# Tuning a minibinder against RidA

The target is the enamine deaminase RidA from Halobacteria.

Target sequence: MVESNVSRRNEPGESQEDPGTDRSRPSSAGCRQRESTASTGAFGQRIGRSDLVFLEGILPAADGRVGDEPIERQTERCLDRLEEVLAGYGLGLEDLVRVRVAMTDLDAESRRQVDDAYAERFDCEFPPRTVEGVCELPGDARIQLEAIAADE

Starting binder sequence: GKYLQQKYYSKYDYEMNEFKRNKGKLTGKEQAEQSHIIYDILEKLFKKIDEEKISDEEASKLIQKAIDEFFEKLEKEVN

Modelled complex:
């Protein structure tokens, strides 16, 4: 039985995260800045030695159906709940390293509404995300977010 | 009709992630604004493909060309 040891550490992690700005990073959100490695065109985001937090799917409402609310509002609710769950780990939305979005409708209007709500909550770049179509979600929800965060 | 949307919005999402890593940074608001543009283009193409029964091979070429042109323009705008 392989010890599921954490010894896959290629790099012990005293990474010097590239801070990007040397001087004034005044009041604004702490955008995560990192320098791309010399690129092969590969997709990914490198993080240091971190605990990873894998969150189960976040629906717009914990206690019931969402009714006929526009998907933009449902996305806002998902992000509110996601932020609340992350806060329980001492984390915020800026700690997200990946988000999977499940949507029951993939049409352009639905994607616009999701993107608009999303953009109001991320001052910097969006975390890497994928969007998948699903047949239905609990409670007649139109969107669900499944996220991974890094506790650094 | 979710096949084209699933396939090609996923491809767009992948290429936007790569664009942000290799070509230029976008805030979330900038990404949303730019995405609105390509969503309109792609939805028109999806409708054309369905209505004209364009083959999968031709559809792939038309859609990839539109995505490529979009990112080419975006790269010029952010640099």
């Amino acid at each position: 039985m392989v010890e599921s040891n954490v010894s896959r550490r290629n790099e012990p992690g005293e990474s010097q995260e590239d801070p990007g700005t040397d001087r004034s990073r005044p009041s604004s959100a702490g955008c995560r800045q990192r320098e791309s490695t010399a690129s092969t065109g590969a997709f990914g985001q490198r993080i240091g030695r971190s605990d990873l937090v894998f969150l189960e799917g976040i629906l717009p409402a914990a206690d019931g159906r969402v009714g006929d609310e526009p998907i933009e509002r449902q996305t806002e609710r998902c992000l509110d709940r996601l932020e609340e769950v992350l806060a329980g780990y001492g984390l915020g939305l800026e700690d997200l390293v990946r988000v999977r979005v499940a949507m029951t409708d993939l049409d352009a209007e639905s994607r616009r509404q999701v993107d608009d709500a999303y953009a109001e909550r991320f001052d910097c770049e969006f975390p890497p995300r994928t969007v998948e179509g699903v047949c239905e979600l609990p409670g007649d929800a139109r969107i669900q977010l499944e996220a991974i965060a890094a506790d650094e | 009709g979710k096949y084209l949307q699933q396939k090609y919005y996923s491809k767009y999402d992948y290429e936007m992630n790569e664009f942000k890593r290799n070509k230029g940074k976008l805030t979330g608001k900038e990404q949303a604004e730019q995405s609105h543009i390509i969503y309109d283009i792609l939805e028109k193409l999806f409708k054309k493909i369905d209505e004209e029964k364009i083959s999968d091979e031709e559809a792939s070429k038309l859609i990839q060309k539109a995505i490529d042109e979009f990112f080419e323009k975006l790269e010029k705008e952010v640099n």

Every structure and outcome here comes from computer prediction, and nothing is measured in a laboratory.

1. What happens when the binder's loop residue Thr27 goes to Trp, and Lys29 in helix 2 to Met? Binding is predicted to weaken, so the starting design remains the template, the best design so far. Trp27 rests against target Asp123 and Cys124, but Met29 trades a salt bridge to target Glu120 for contact with Ala119. The added packing may not repay the lost charge pair.

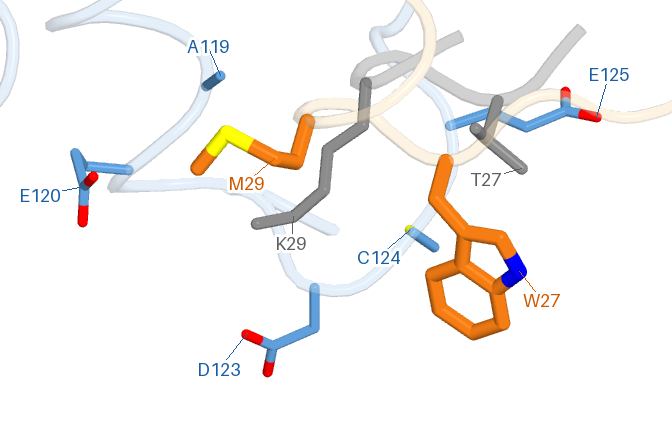
Thr27 to Trp and Lys29 to Met near target Glu120, Asp123 and Cys124, with old side chains gray, new ones orange and target residues blue. Here and below, any dashes link polar atoms that lie close in one sampled model; some don't hold up in repeat predictions, and the text doesn't count them.

2. How does Asp13 to Gln, in binder helix 1, fare? The swap is predicted to be very damaging. Asp13 forms a salt bridge with target Arg111, whereas the neutral mutant cannot be placed reliably, suggesting that this charge helps anchor the helix.

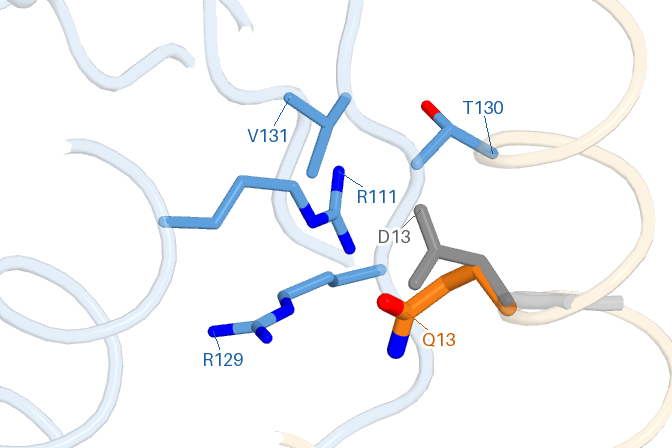
Asp13 to Gln, laid onto the earlier pose, near target Arg111 and Arg129.

3. What about Lys25 to Thr in the loop, with Ala32 to Lys in helix 2? The pair is predicted to be tolerated, leaving the template unchanged. Lys32 keeps contact with target Asp115 and adds a salt bridge to Asp116, while Thr25 largely lets go of target Glu125. Gains and losses may cancel.

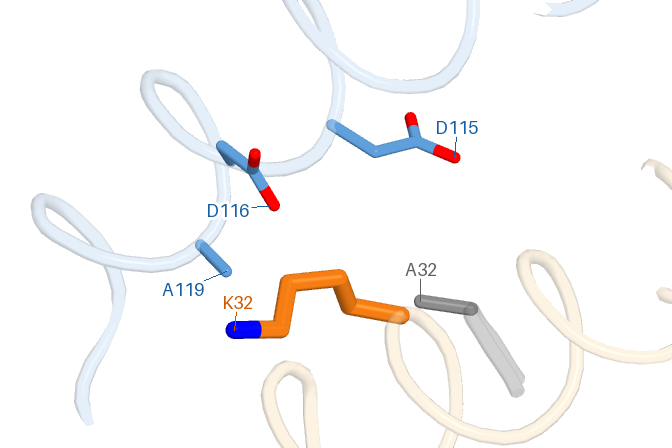
Ala32 to Lys beside target Asp115, Asp116 and Ala119.

4. What does Glu43 to Leu do in helix 2? It is predicted to diminish binding. Glu43 lies against target Ala108, but the mutant has no dependable docking position. Despite that nonpolar neighbor, the site may prefer a polar side chain.

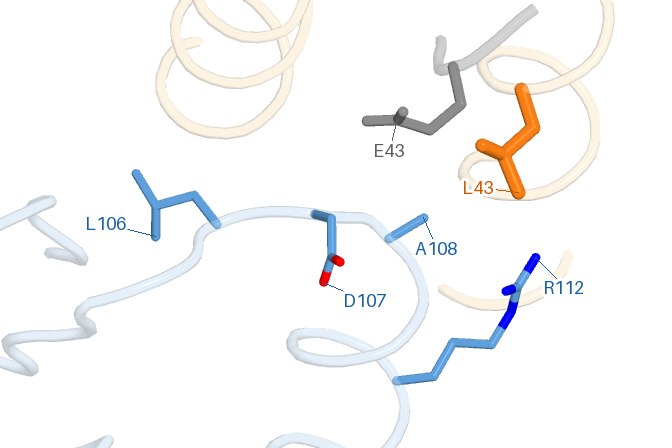
Glu43 to Leu near target Ala108 and Arg112.

5. Does Ile38 to Leu, also in helix 2, matter? The modelled interaction gets stronger, and Leu38 joins the template. Neither side chain holds a lasting contact with the target, so the effect is probably indirect. Binder Tyr9 gains contact with target Leu106, Asp107 and Ala108, while some contacts nearer the binder's N-terminus disappear.

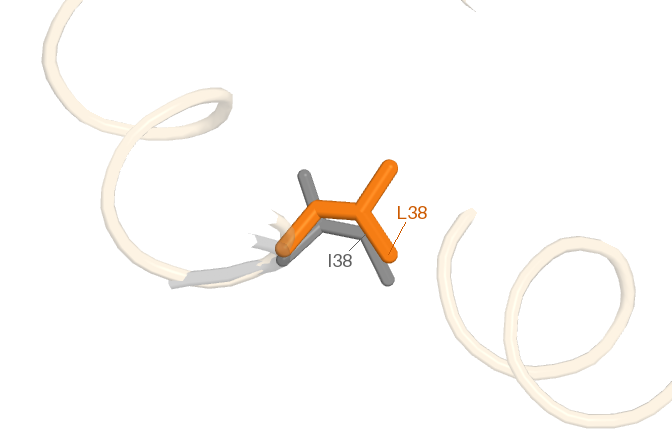
Ile38 to Leu, with the old binder laid onto the new pose and no target residue close enough to draw.

6. What follows from Ser10 to Gly and Arg21 to Lys in helix 1? Predicted binding weakens sharply. The binder shifts, losing Ser10's hydrogen bond to the target's Val131 backbone and Arg21's contact with target Ala42. Glycine may also loosen the helix, though neither swap is tested alone.

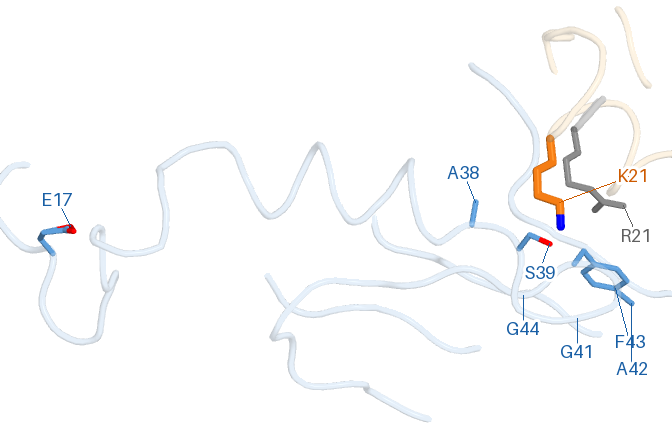
Arg21 to Lys near target Ala42, Phe43 and Gly44.

7. And if Arg21 to Lys comes with Lys20 to Asn instead? This mutant is predicted to boost binding and becomes the template. Lys21 only grazes target Ala42, but Asn20 settles against target Glu125, where Lys20 merely brushed Phe126. The binder shifts, and its loop backbone at Gly24 and Leu26 hydrogen-bonds to Glu125. Lys21 alone therefore seems unlikely to explain the previous loss.

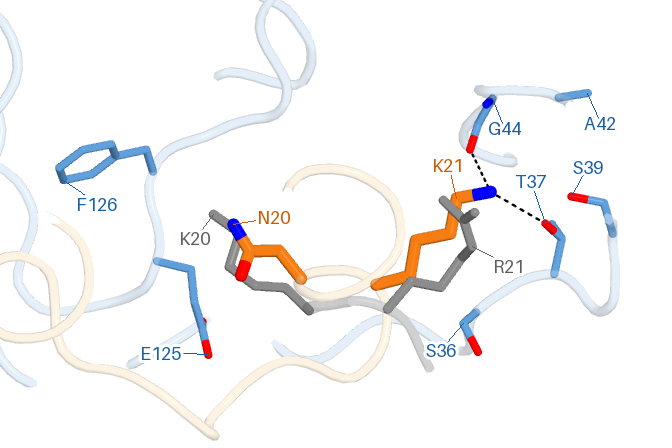
Lys20 to Asn and Arg21 to Lys near target Ala42 and Glu125, with the old binder laid onto the new pose.

8. How do Asn17 to Tyr in helix 1 and Lys29 to Val play out? The modelled interaction gets much weaker. Tyr17 hydrogen-bonds to target Gln45 in place of Asn17's bond to the Arg129 backbone, while position 29 stays marginal. The loop loses its Gly24 and Leu26 bonds to target Glu125, perhaps because the bulky ring displaces the binder.

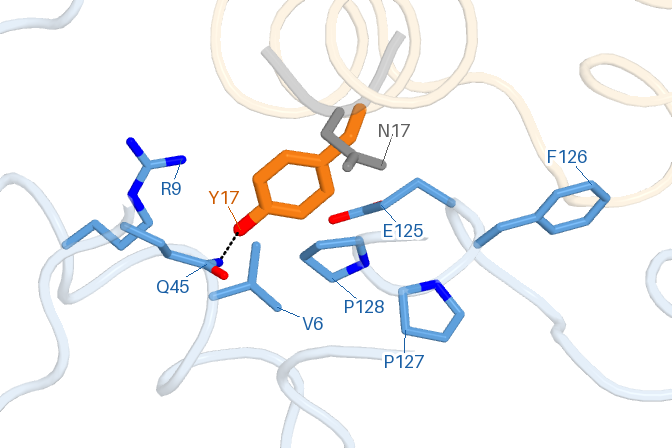
Asn17 to Tyr near target Gln45 and Pro128, with the old binder laid onto the new pose.

9. What comes of Asp13 to Glu with Lys29 to Gln? Together they are predicted to diminish binding greatly. Glu13 pairs with target Arg129 instead of Arg111 and approaches the like-charged Asp115, while Gln29 hardly reaches the target. Length, as well as charge, seems to count at position 13.

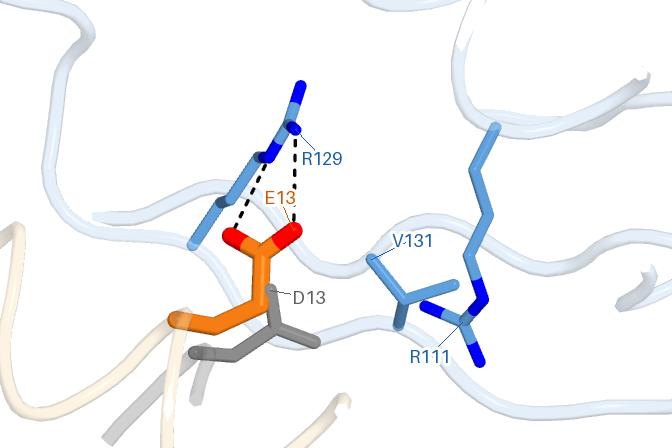
Asp13 to Glu among target Arg111, Arg129 and Val131.

10. What is the effect of Tyr39 to Val in helix 2? It is predicted to be severely damaging. Tyrosine hydrogen-bonds to target Arg111 and Asp115 and lies along Arg111 and Arg112. Valine touches Ala108 and Arg112 but has neither the reach nor the hydroxyl for those bonds, which likely explains the loss.

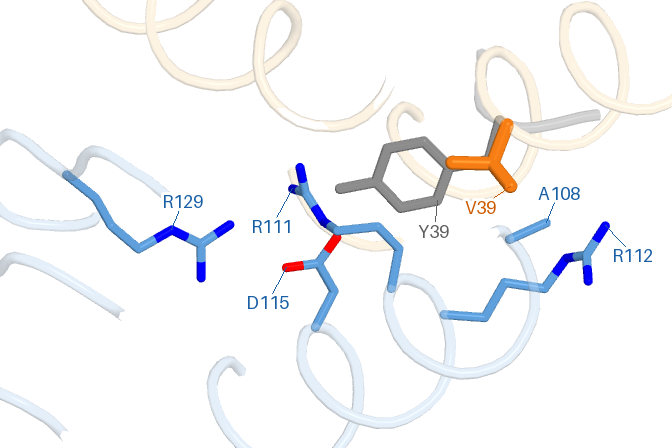
Tyr39 to Val beside target Arg111, Arg112 and Asp115.

11. Where do Glu18 to Asn in helix 1 and Lys29 to Asp lead? Predicted binding becomes far weaker. Position 18 has no stable target contact either way, and position 29 still just skims target Ala119. Repulsion between Asp29 and target Glu120 might contribute, and the shifted binder loses hydrogen bonds to target Glu125 and Phe126.

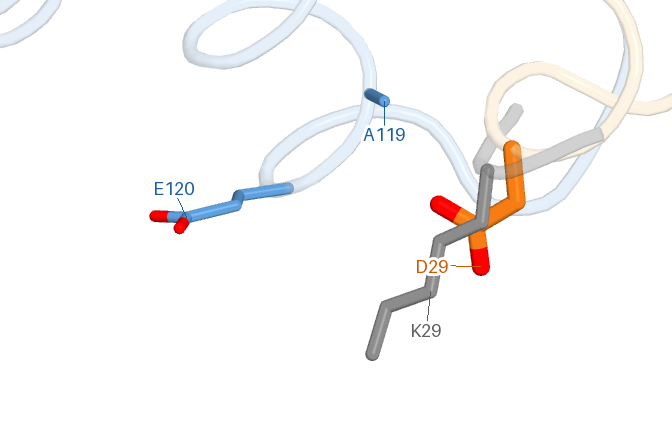
Lys29 to Asp near target Ala119 and Glu120.

12. How about Asn22 to Glu in the loop, plus Glu43 to Ile? The pair is predicted to weaken binding considerably. Ile43 still meets target Ala108 but cannot keep the salt bridge that Glu43 makes with Arg112 in this template. Glu22 loses a faint contact with target Glu125, possibly through repulsion, and loop hydrogen bonds to that residue go too.

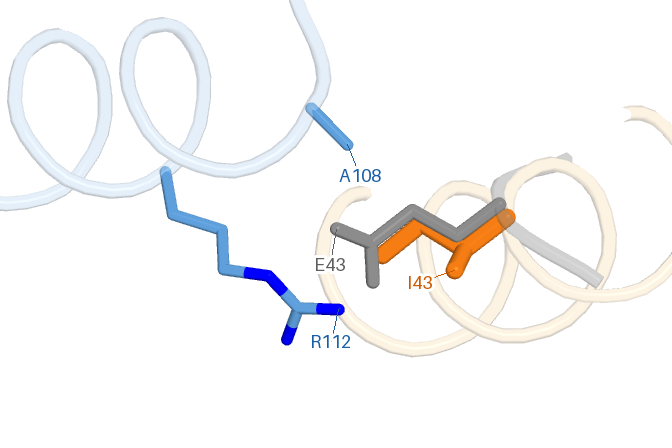
Glu43 to Ile near target Ala108 and Arg112, with the old binder laid onto the new pose.

13. What if Lys21 goes to Gln and Asn22 to Ser, where helix 1 meets the loop? The modelled interaction weakens markedly. Gln21 gains contact with target Phe43, while Ser22 has no lasting partner. These modest changes explain little, though binder Gly24 again loses its bond to target Glu125.

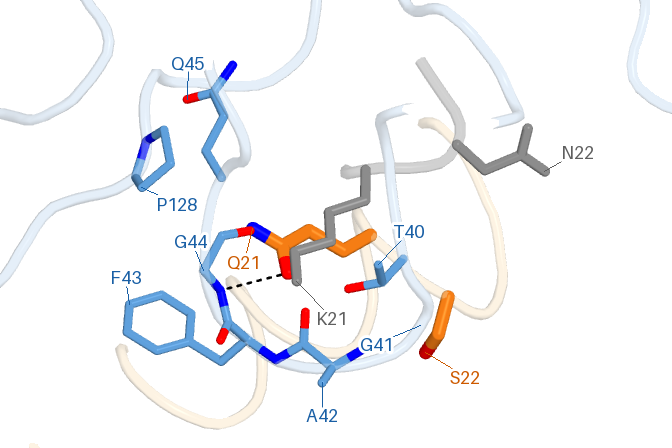
Lys21 to Gln and Asn22 to Ser near target Ala42, Phe43 and Gly44.

14. Does Glu43 to Asp make a difference? It is predicted to be highly damaging. Asp43 keeps the charge and the contact with target Ala108, yet loses the salt bridge to Arg112, presumably because it is too short. New salt bridges elsewhere do not compensate.

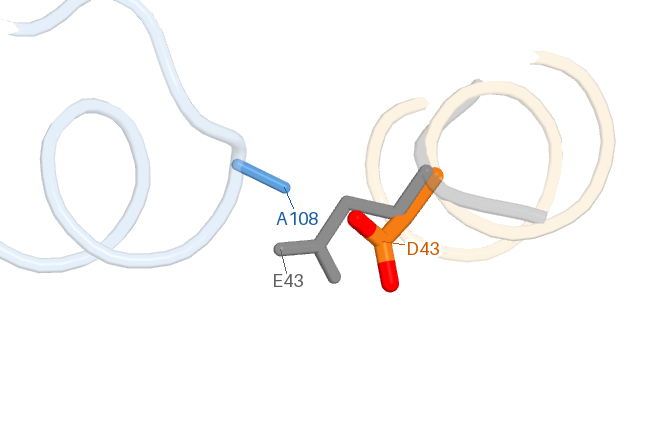
Glu43 to Asp beside target Ala108, with the old binder laid onto the new pose.

15. What do Gly1 to Ser at the N-terminus and Tyr14 to Glu in helix 1 bring? They are predicted to strengthen binding, and both enter the template. The binder repositions, but neither site contacts the target consistently before or after, so the contacts leave this gain unexplained.

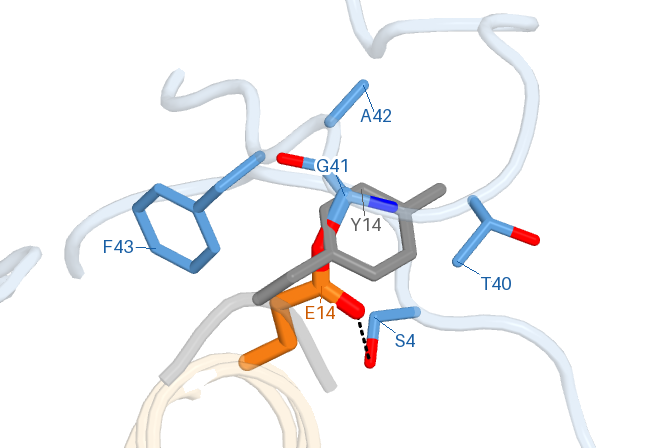
Tyr14 to Glu, with target Ser4, Ala42 and Phe43.

16. How does the design respond to Gln5 to Gly in helix 1? Predicted binding is essentially unchanged, and the template keeps Gln5. Glycine gives up contact with target Leu106 and Asp107, which suggests that this packing is dispensable.

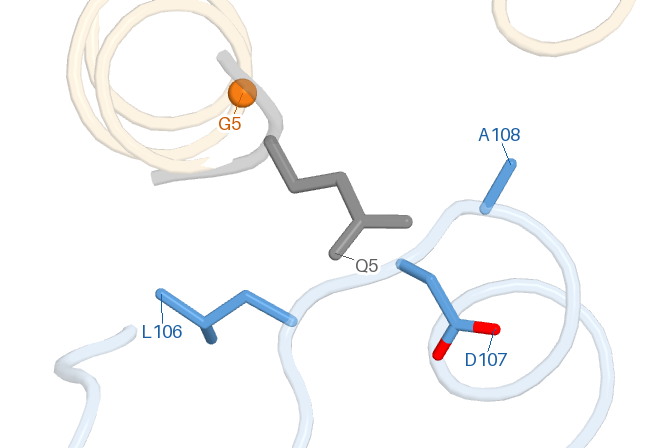
Gln5 to Gly near target Leu106 and Asp107.

17. What results from two loop swaps, Asn22 to His and Thr27 to Glu? The modelled interaction gets far weaker. Position 22 stays disengaged, and position 27 still grazes target Asp123, Cys124 and Glu125. A new negative charge beside this acidic stretch may push the loop away, consistent with the loss of Gly24's bond to target Glu125.

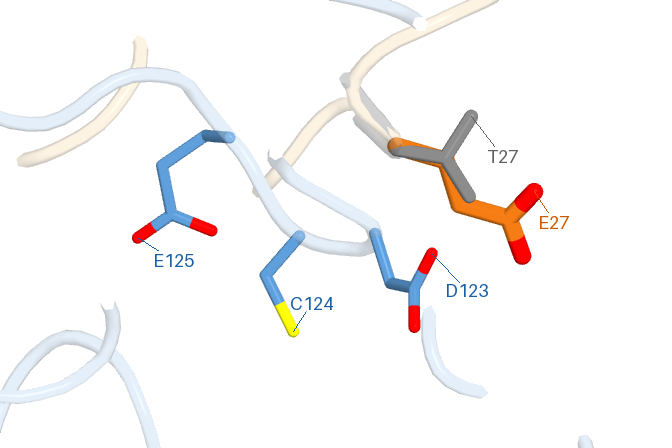
Thr27 to Glu near target Asp123, Cys124 and Glu125, with the old binder laid onto the new pose.

18. What happens when Asp13 to Gln is paired with Lys25 to Ile? Binding is predicted to diminish steeply. Gln13 replaces the salt bridge to target Arg111 with a hydrogen bond to Arg129. Ile25 remains peripheral, but neighboring loop residues lose their bonds to target Glu125. Given mutant 2, Gln13 is the likelier cause.

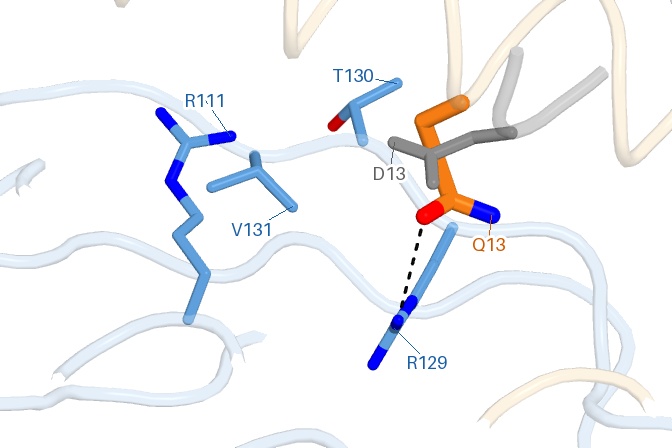
Asp13 to Gln near target Arg111, Arg129 and Val131.

19. How do Tyr12 to Phe in helix 1 and Ser35 to Asn in helix 2 fare? They are predicted to be advantageous, and both are kept. Phe12 drops a glancing contact with target Arg111, while Asn35 hydrogen-bonds to target Asp115, which serine scarcely reached. Binder Lys21 and Lys23 gain bonds to the target backbone at Gly44 and Phe126. Asn35 offers the simpler explanation, but its effect is not isolated.

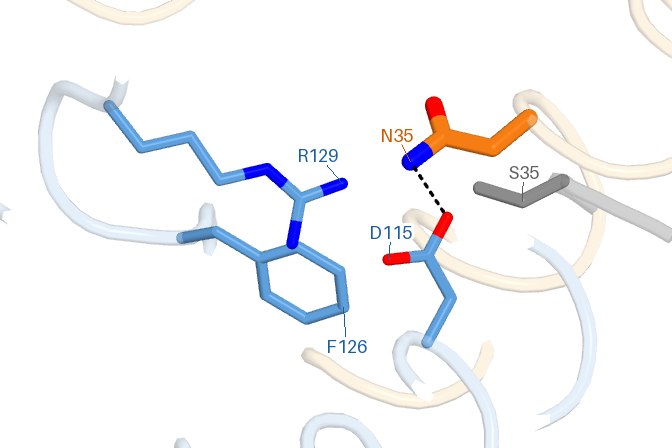
Ser35 to Asn near target Asp115, Phe126 and Arg129.

Mutant 19 is the best design overall and is predicted to bind far more strongly than the start. It carries Gly1 to Ser, Tyr12 to Phe, Tyr14 to Glu, Lys20 to Asn, Arg21 to Lys, Ser35 to Asn and Ile38 to Leu.

Final binder sequence: SKYLQQKYYSKFDEEMNEFNKNKGKLTGKEQAEQNHILYDILEKLFKKIDEEKISDEEASKLIQKAIDEFFEKLEKEVN

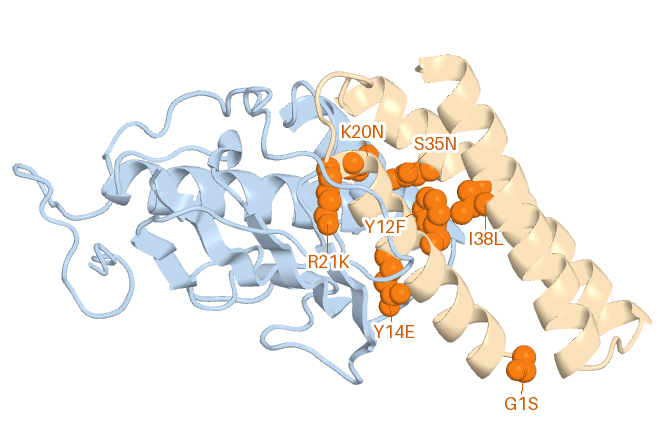
The final complex, with the target pale blue, the binder pale orange and side chains that differ from the start as orange spheres.

The predictions favor a binder that matches the target's charged helix in both chemistry and reach. The clearest preferences are a short acid, Asp13, for target Arg111; a longer acid, Glu43, for Arg112; and a hydroxyl-bearing ring, Tyr39, that lies along both arginines and bonds to Asp115. Binder Asn35, His36 and Asp40 add polar links to target Asp115, Asp116 and Arg112, respectively.

They also favor a binder loop whose backbone hydrogen-bonds to target Glu125, flanked by small amides at positions 17 and 20 and by Lys29 opposite target Glu120. Every mutant that loses the Gly24 bond is predicted to bind much more weakly. The swaps to avoid are those that neutralize Asp13, shorten Glu43 or make it nonpolar, or shrink Tyr39. Paired swaps argue more tentatively against a longer acid at 13, glycine at 10, bulk at 17, and acids at 22, 27 or 29 near the target's own acidic residues.